Engineer: The target is the bactoprenol glucosyl transferase homolog from prophage CPS-53, a bacterial protein, and the binder is a 66-residue minibinder.

Target sequence: MKVSLVVPVFNEEETIPVFYKSVREYKPISDYDIEIIFINDGSSDKTESIISSLSLADSNVKAINFTRNFGKEPALFAGLESSTGDVIIPIDVDLQDPIDVIPRLIQRWGKWRRSGFSKAH

Starting design: MIIRLYIDDDGDFHPMPEEEYEKNKEFFEEAAKILERKYENGKPPKFLFTRDGKEYALFPEDEADQ

A model of the two together, with the target as the first chain:
């Protein structure tokens, strides 16, 4: 199963390396094929060069660069459009929502599929 | 058609309440357009996300049978 993480970023040069390492080292999702899509919402710091370097070093990292700040929702929609995963999850780069939200969402959707709810409709 | 569910604190799935949908209508409509385009071009994905501490799932109706 391929999972796409859609990650809007704006002036997050210090946070992105921490986020990337956290995702790649998080064992509960290590069995998934993880695509990370960073959407640079017109940053003025080193954000663009950092996500470009990650994309070059990791074939499952994509970088989308906006020419100016358009806002979080346009960035999310660009990431959703560009994603190739079977499951798409937007996630904040600063991990204010804990990283365990990823396996929790996937497990709850899997439980719904097994529960027979879809058969009733 | 895009199925829109929310997941309660007990892990049970519900159709999205109309009030909740209308509160974020533009967001859900745009997401649905993108998911429908992906469905027309191949294997349609599931969009799983949190919003205001609540968990939601958006996916094409045909995926509910698979």

How does this design sit on the target?

Analyst: Every structure and binding effect here is a computed prediction, with no experimental measurement behind it. Residues numbered up to 66 in this discussion are the binder's, and higher ones are the target's.

The binder's third strand pairs with a target strand, with backbone hydrogen bonds from K46 to D86 and I88, and from L48 to I88. On one side, F47 meets target L80, I88 and P90, while the first helix lays F27, E30, I34, R37 and K38 along the target helix that carries E73, F77 and E81. On the other side, binder L5, F13 and F59 gather around target W112, and E55 forms salt bridges with R104 and R108. This design is our first baseline.

Engineer: Could F27L/F59Y cost the binder some of its grip?

Analyst: Yes, the predicted grip loosens, so the baseline stays. In the first helix, F27 spans target E73, L76 and F77, whereas leucine reaches only F77. Y59, in the fourth strand, keeps W112 and adds W109. Reduced coverage of the target helix is a plausible cause, though the two substitutions aren't separated.

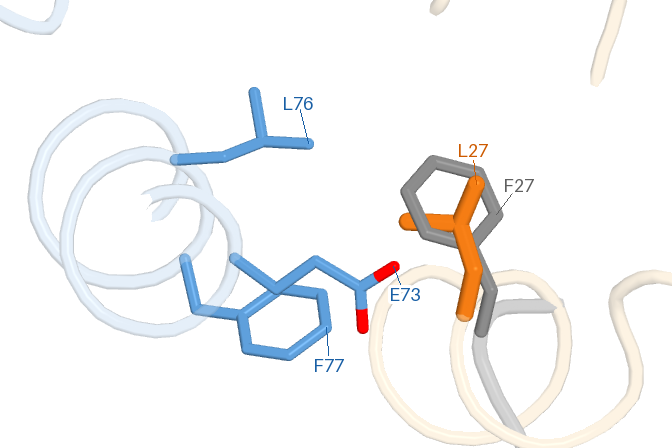
F27L beside target E73, L76 and F77, with the old side chain gray, the new one orange and target residues blue. Throughout, dashed lines are the polar contacts of just the one model drawn; only those that persist from model to model count as bonds in the text.

Engineer: Evaluate the effect of I34V/K46R on affinity.

Analyst: No discernible effect is predicted, and neither substitution is kept. The shorter valine in the first helix loses target F77 but holds L80 and E81. Arginine preserves the strand pairing and the W109 contact of K46, as one long, positive side chain replacing another might.

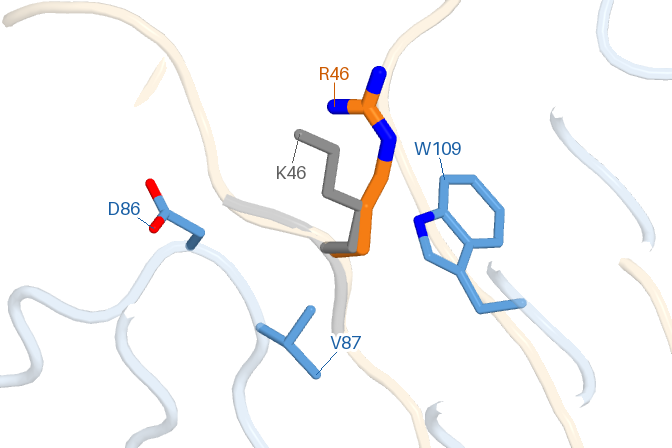
K46R with target D86, V87 and W109.

Engineer: Should L5V/I34T be avoided?

Analyst: Not necessarily; it is modelled as neutral, leaving the baseline in place. In the first strand, V5 loses the contact leucine makes with target W112. T34, like valine, gives up F77 and retains L80 and E81. Neither lost contact appears essential here.

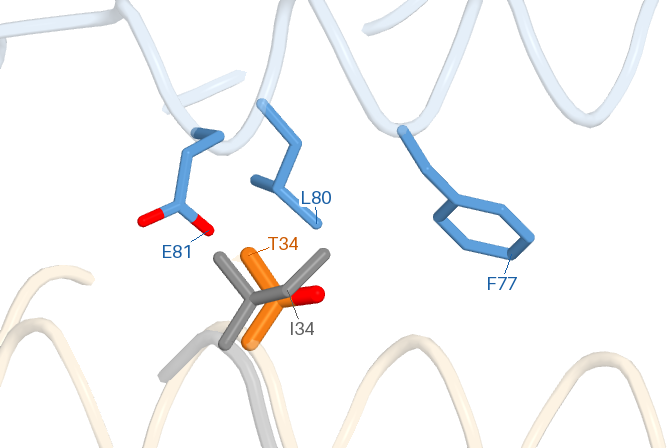
I34T with target F77, L80 and E81.

Engineer: Does the E30Y/A64S variant bind more tightly than the baseline?

Analyst: No, it is expected to bind about as tightly, and it is set aside. Tyrosine rests against target F77 just as glutamate does. In the second helix, serine loses both the W112 contact of A64 and its backbone hydrogen bond to S118, with no evident net cost.

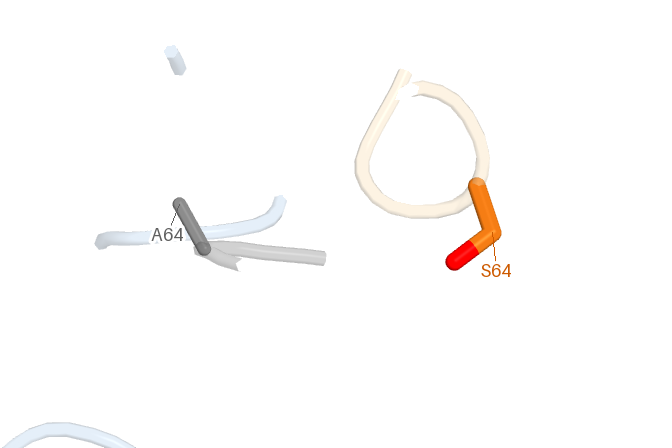
A64S with the old binder laid onto the new pose and no target residue near enough to draw.

Engineer: What's the likely effect of F13I/K46Y?

Analyst: Likely no real change, so the baseline holds. In the second strand, F13 touches target R108, W109 and W112, while isoleucine touches W112 and F117. Y46 keeps the strand pairing and W109, adding W112 and a hydrogen bond to R113. Binder L5 also picks up F117, and the backbone of D8 bonds to R108. These gains may offset what the phenyl ring supplies.

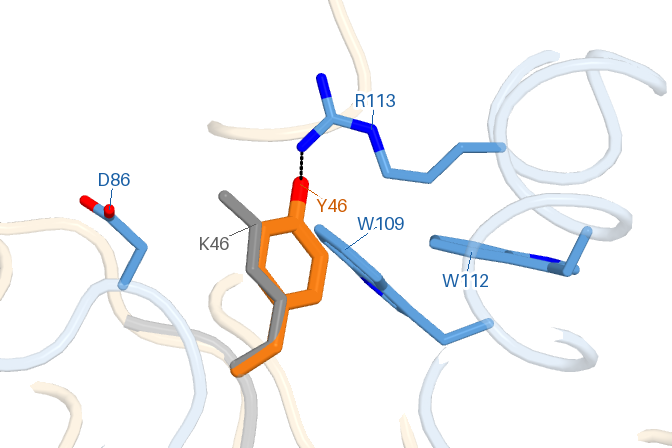
K46Y with target D86, W109, W112 and R113.

Engineer: Could G11D/E55Q loosen the binder's hold?

Analyst: No, the computed hold stays about the same, and the pair isn't adopted. G11, in the second strand, only grazes target R108, while aspartate forms salt bridges with R108 and K111. In the fourth strand, Q55 keeps L105 but trades its salt bridges for a hydrogen bond to R108. One negative charge may be standing in for another along this positive patch.

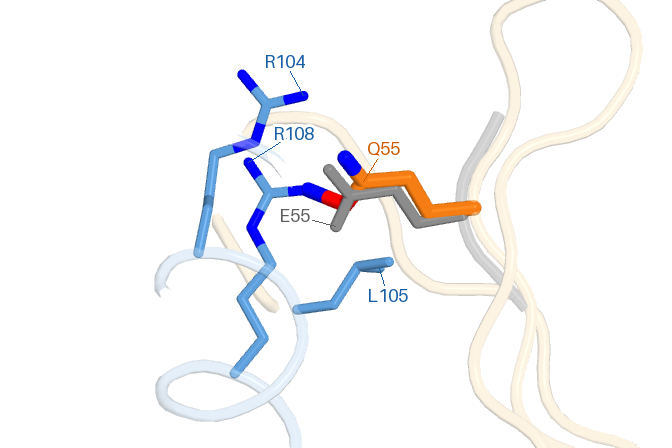
E55Q with target R104, L105 and R108.

Engineer: How does A31L/K46R affect affinity?

Analyst: Predicted affinity hardly moves, so the baseline is unchanged. In the first helix, A31 brushes target F77 and L80, and leucine settles against F77. R46 again behaves like lysine, while binder F47 loses P90. The added bulk brings no apparent net benefit.

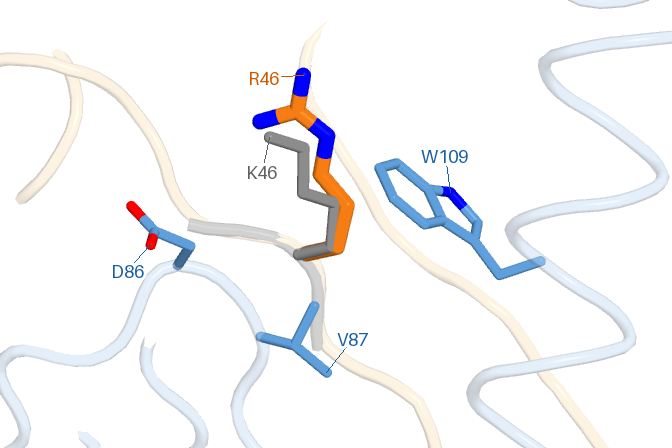
K46R beside target D86, V87 and W109.

Engineer: Is D8T/F47P one to avoid?

Analyst: Yes, predicted binding drops sharply, and it is discarded. The binder can't be placed reliably, so its new contacts are unknown. In the baseline, first-strand D8 only skims target R108, but F47 lies against L80, I88 and P90. Proline removes that large side chain and may distort the pairing strand, which makes it the likelier cause.

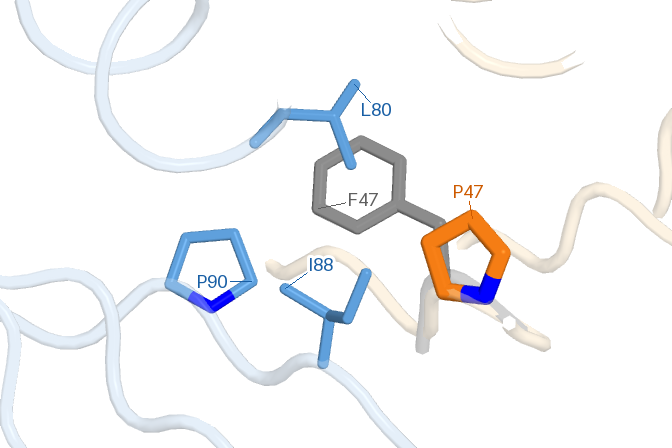
F47P with target L80, I88 and P90.

Engineer: Does E63D/Q66N bind more tightly than the baseline does?

Analyst: No, about as tightly in the prediction, and it isn't carried forward. Both side chains get shorter. Position 63, in the second helix, loses its backbone hydrogen bond to target R113 and only brushes W109. The terminal N66 keeps its own backbone bond to R113.

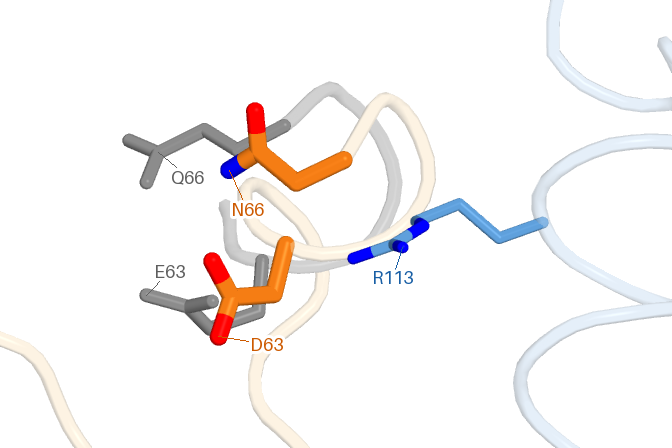
E63D/Q66N with target R113.

Engineer: What is L5Y/F49L likely to do?

Analyst: Likely a gain in binding, and this becomes the baseline. Y5 still lies against target W112, and L49 in the third strand still meets P90. The backbone of binder D8 gains a hydrogen bond to R108. An aromatic ring may suit the tryptophan, or leucine may fit better beside the proline, but such similar contacts don't settle which matters.

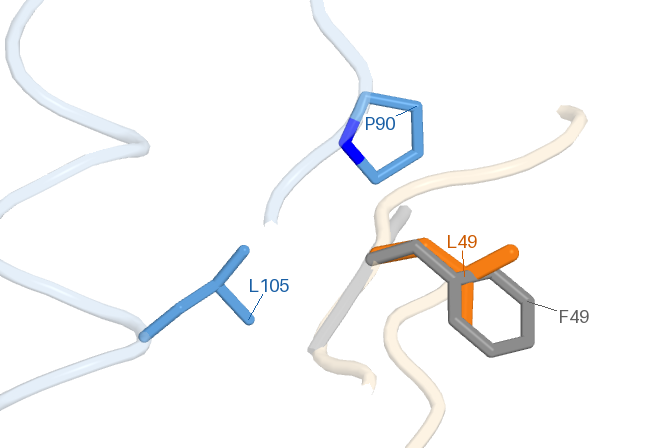
F49L with target P90 and L105.

Engineer: Could Y5L/A64E cost this baseline some grip?

Analyst: Yes, the modelled grip weakens, so Y5 and A64 stay. Leucine still touches target W112. A64 has only glancing contact with W112 and S118 in this baseline, and glutamate makes no lasting contact. The loss fits a useful role for the tyrosine, but the new charge at 64 could also contribute.

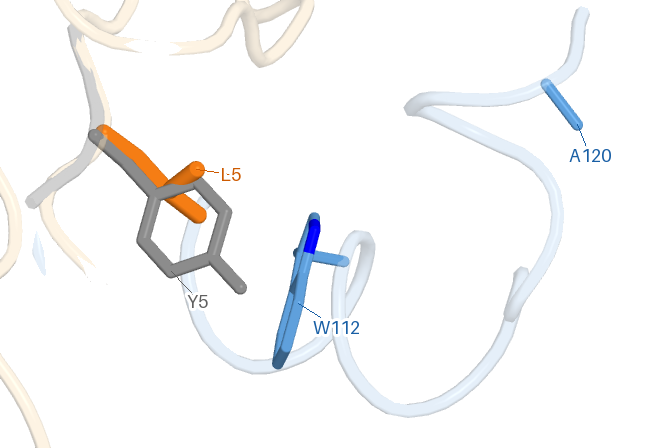
Y5L with target W112 and A120.

Engineer: Evaluate R4F/K46P for its effect on affinity.

Analyst: There is no clear change in computed affinity, and the baseline stands. Position 4, in the first strand, has no stable target contact either way. Proline has no backbone amide hydrogen, and P46 loses the bond to target D86, but it keeps the I88 bond and touches V87 and W109. Elsewhere, binder L35 meets L80, K38 bonds to S83 and P45 meets D86, perhaps compensating.

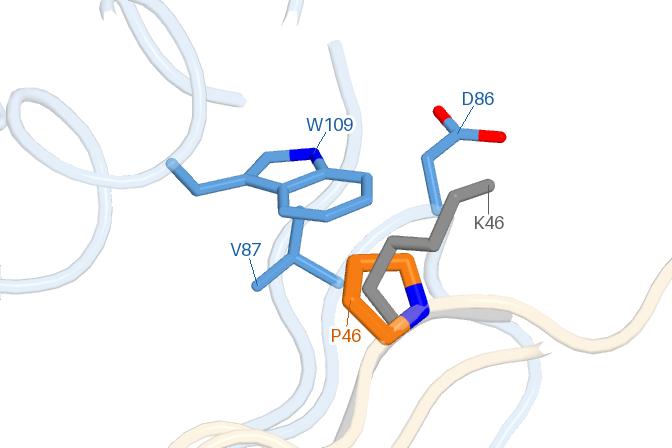
K46P with target D86, V87 and W109.

Engineer: Should F13H/F59D be avoided?

Analyst: Yes, expected binding falls steeply, and the step is rejected. No trustworthy bound arrangement emerges. In the baseline, both phenylalanines lie against target W109 and W112, and F13 also meets R108. Putting a polar ring and a carboxylate there probably undermines this hydrophobic cluster, though their shares of the loss are unknown.

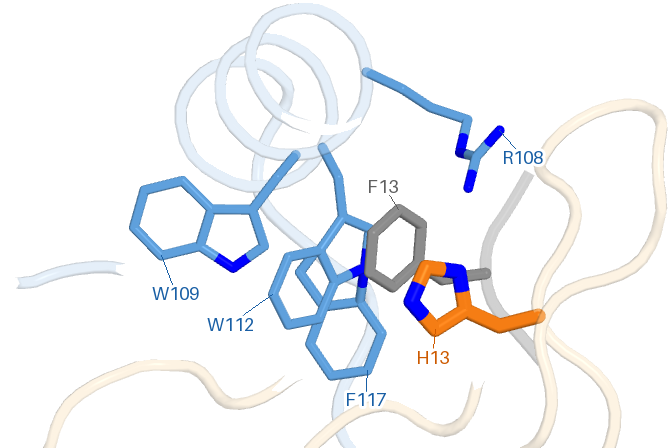
F13H with target R108, W109, W112 and F117.

Engineer: Does the L48Y/E55Q variant hold the target more tightly than the baseline?

Analyst: No, less tightly by prediction, so it is dropped. Y48 keeps the backbone bond to target I88 and the contacts with V87 and L105, but exchanges W109 for I89. Q55 loses its salt bridges and only skims V101, R104 and L105. The backbones of binder D8 and D9 also release R108. Since E55Q is tolerated alongside G11D, either the bulky tyrosine or the lack of a replacement charge could explain this.

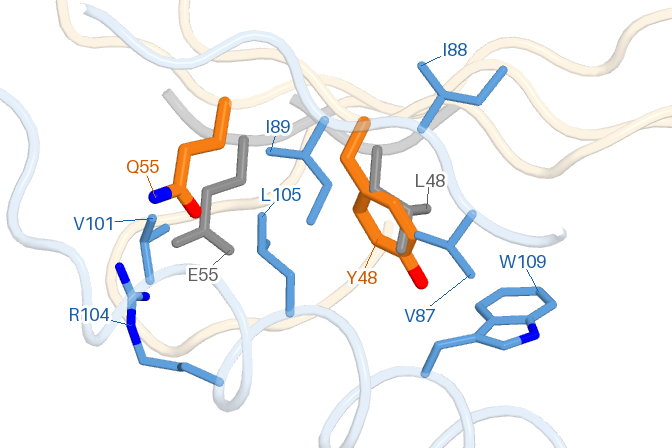
L48Y/E55Q with target V87, I88, I89, V101, R104, L105 and W109.

Engineer: What's the likely effect of F27V/E30I?

Analyst: Likely a large loss in binding, and neither is kept. V27 retains target E73 but loses L76 and F77, while I30 still touches F77. Binder E26 also ends up near E73, where like charges may repel. Both steps that shrink F27 fare worse, suggesting that its reach matters, although neither changes it alone.

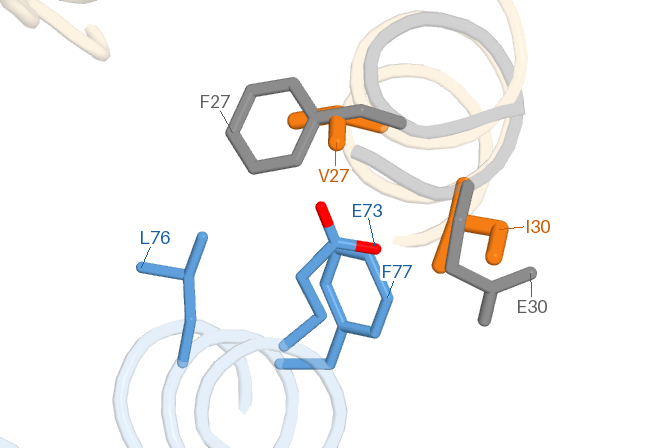
F27V/E30I with target E73, L76 and F77.

Engineer: Could R37Y/F47L weaken the grip?

Analyst: No, the predicted grip is much as before, and the baseline remains. Y37 loses the salt bridge to target E81, and binder F27 loses L76. L47, however, meets L80, I88 and P90 as phenylalanine does. This site seems to accept a sizeable hydrophobic side chain without needing a ring.

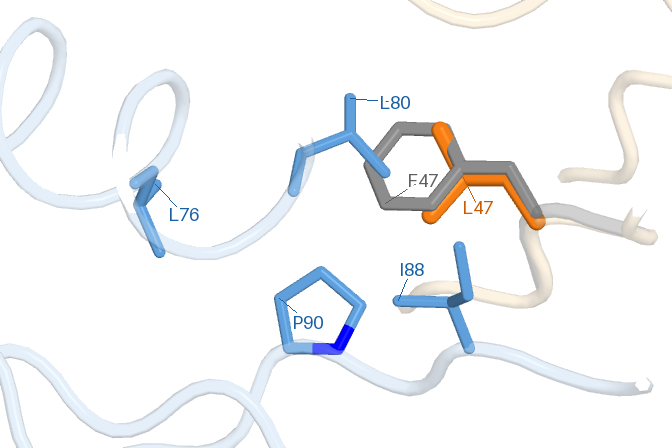
F47L with target L76, L80, I88 and P90.

Engineer: What does P45A/F59V do to affinity?

Analyst: Predicted affinity rises greatly, making this the baseline. A45, in the loop before the pairing strand, keeps proline's contact with target I88. V59 holds W109 and lets go of W112. Binder K38 gains a hydrogen bond to S83 and contact with I88, while D8 loses its bond to R108. A more flexible loop or less crowding at the tryptophans might help the binder seat, but the contacts don't explain so large a gain.

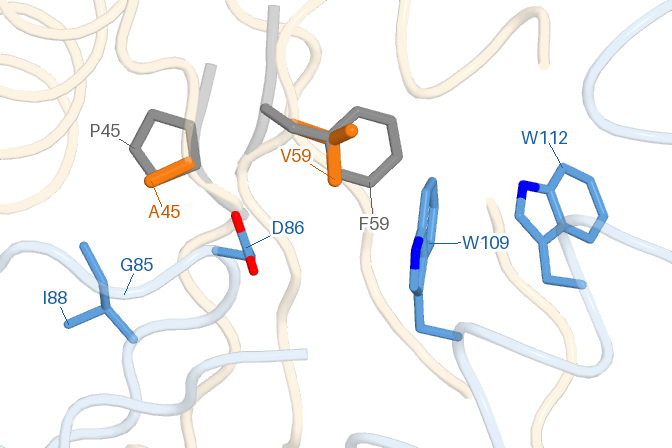
P45A/F59V with target G85, D86, I88, W109 and W112.

Engineer: Should a designer steer clear of K46P/E63L?

Analyst: Not necessarily; the prediction is neutral, and the baseline is retained. P46 again loses its bonding to target D86, keeps I88 and W109, and adds V87. L63 turns a glancing contact with W109 into a firm one. Binder D8, A45 and L48 gain R108, D86 and W109 respectively, while K38 loses its hold on L80 and E81. These shifts may cancel.

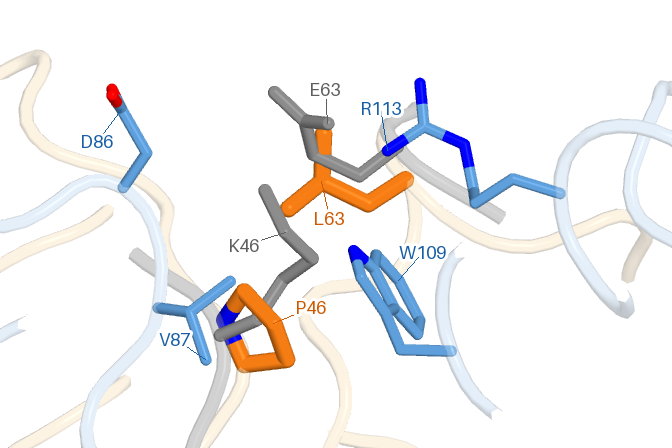
K46P/E63L with target D86, V87, W109 and R113.

Engineer: Which design comes out best overall?

Analyst: The one carrying L5Y/P45A/F49L/F59V. It is predicted to bind far better than the start, and its interface is modelled with confidence.

Final design: MIIRYYIDDDGDFHPMPEEEYEKNKEFFEEAAKILERKYENGKPAKFLLTRDGKEYALVPEDEADQ

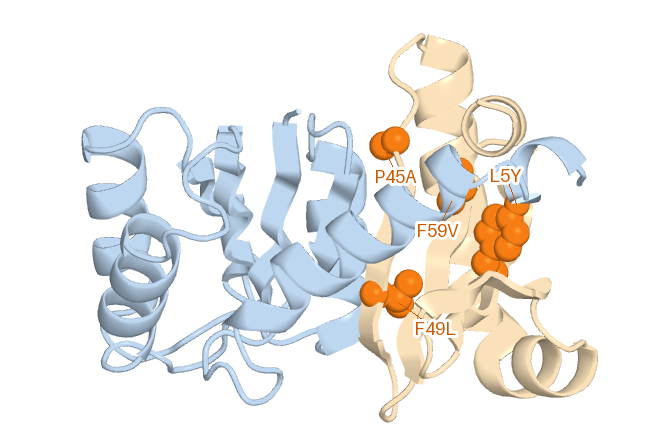
The final complex, with the target pale blue, the binder pale orange and the side chains changed by L5Y/P45A/F49L/F59V as orange spheres.

Engineer: What does this target want from a binder?

Analyst: The predictions favor a strand at binder positions 46 to 49 that pairs with target I88, flanked by hydrophobic contacts. On one side, they favor phenylalanine at 27 across target L76 and F77, and phenylalanine or leucine at 47, with K38 bonding to the end of the target helix. On the other, they favor leucine at 48, hydrophobic residues at 13 and 59 by target W109 and W112, and a negative charge such as E55 near R108. Y5 with L49, and A45 with V59, are favored as pairs. Positions 34, 46 and 63 tolerate varied side chains, and extra contacts alone don't ensure a gain.

Because substitutions come in pairs, individual blame remains an inference. Still, the predictions argue against shrinking F27, placing proline at 47, combining tyrosine at 48 with loss of the charge at 55, and making 13 and 59 polar together.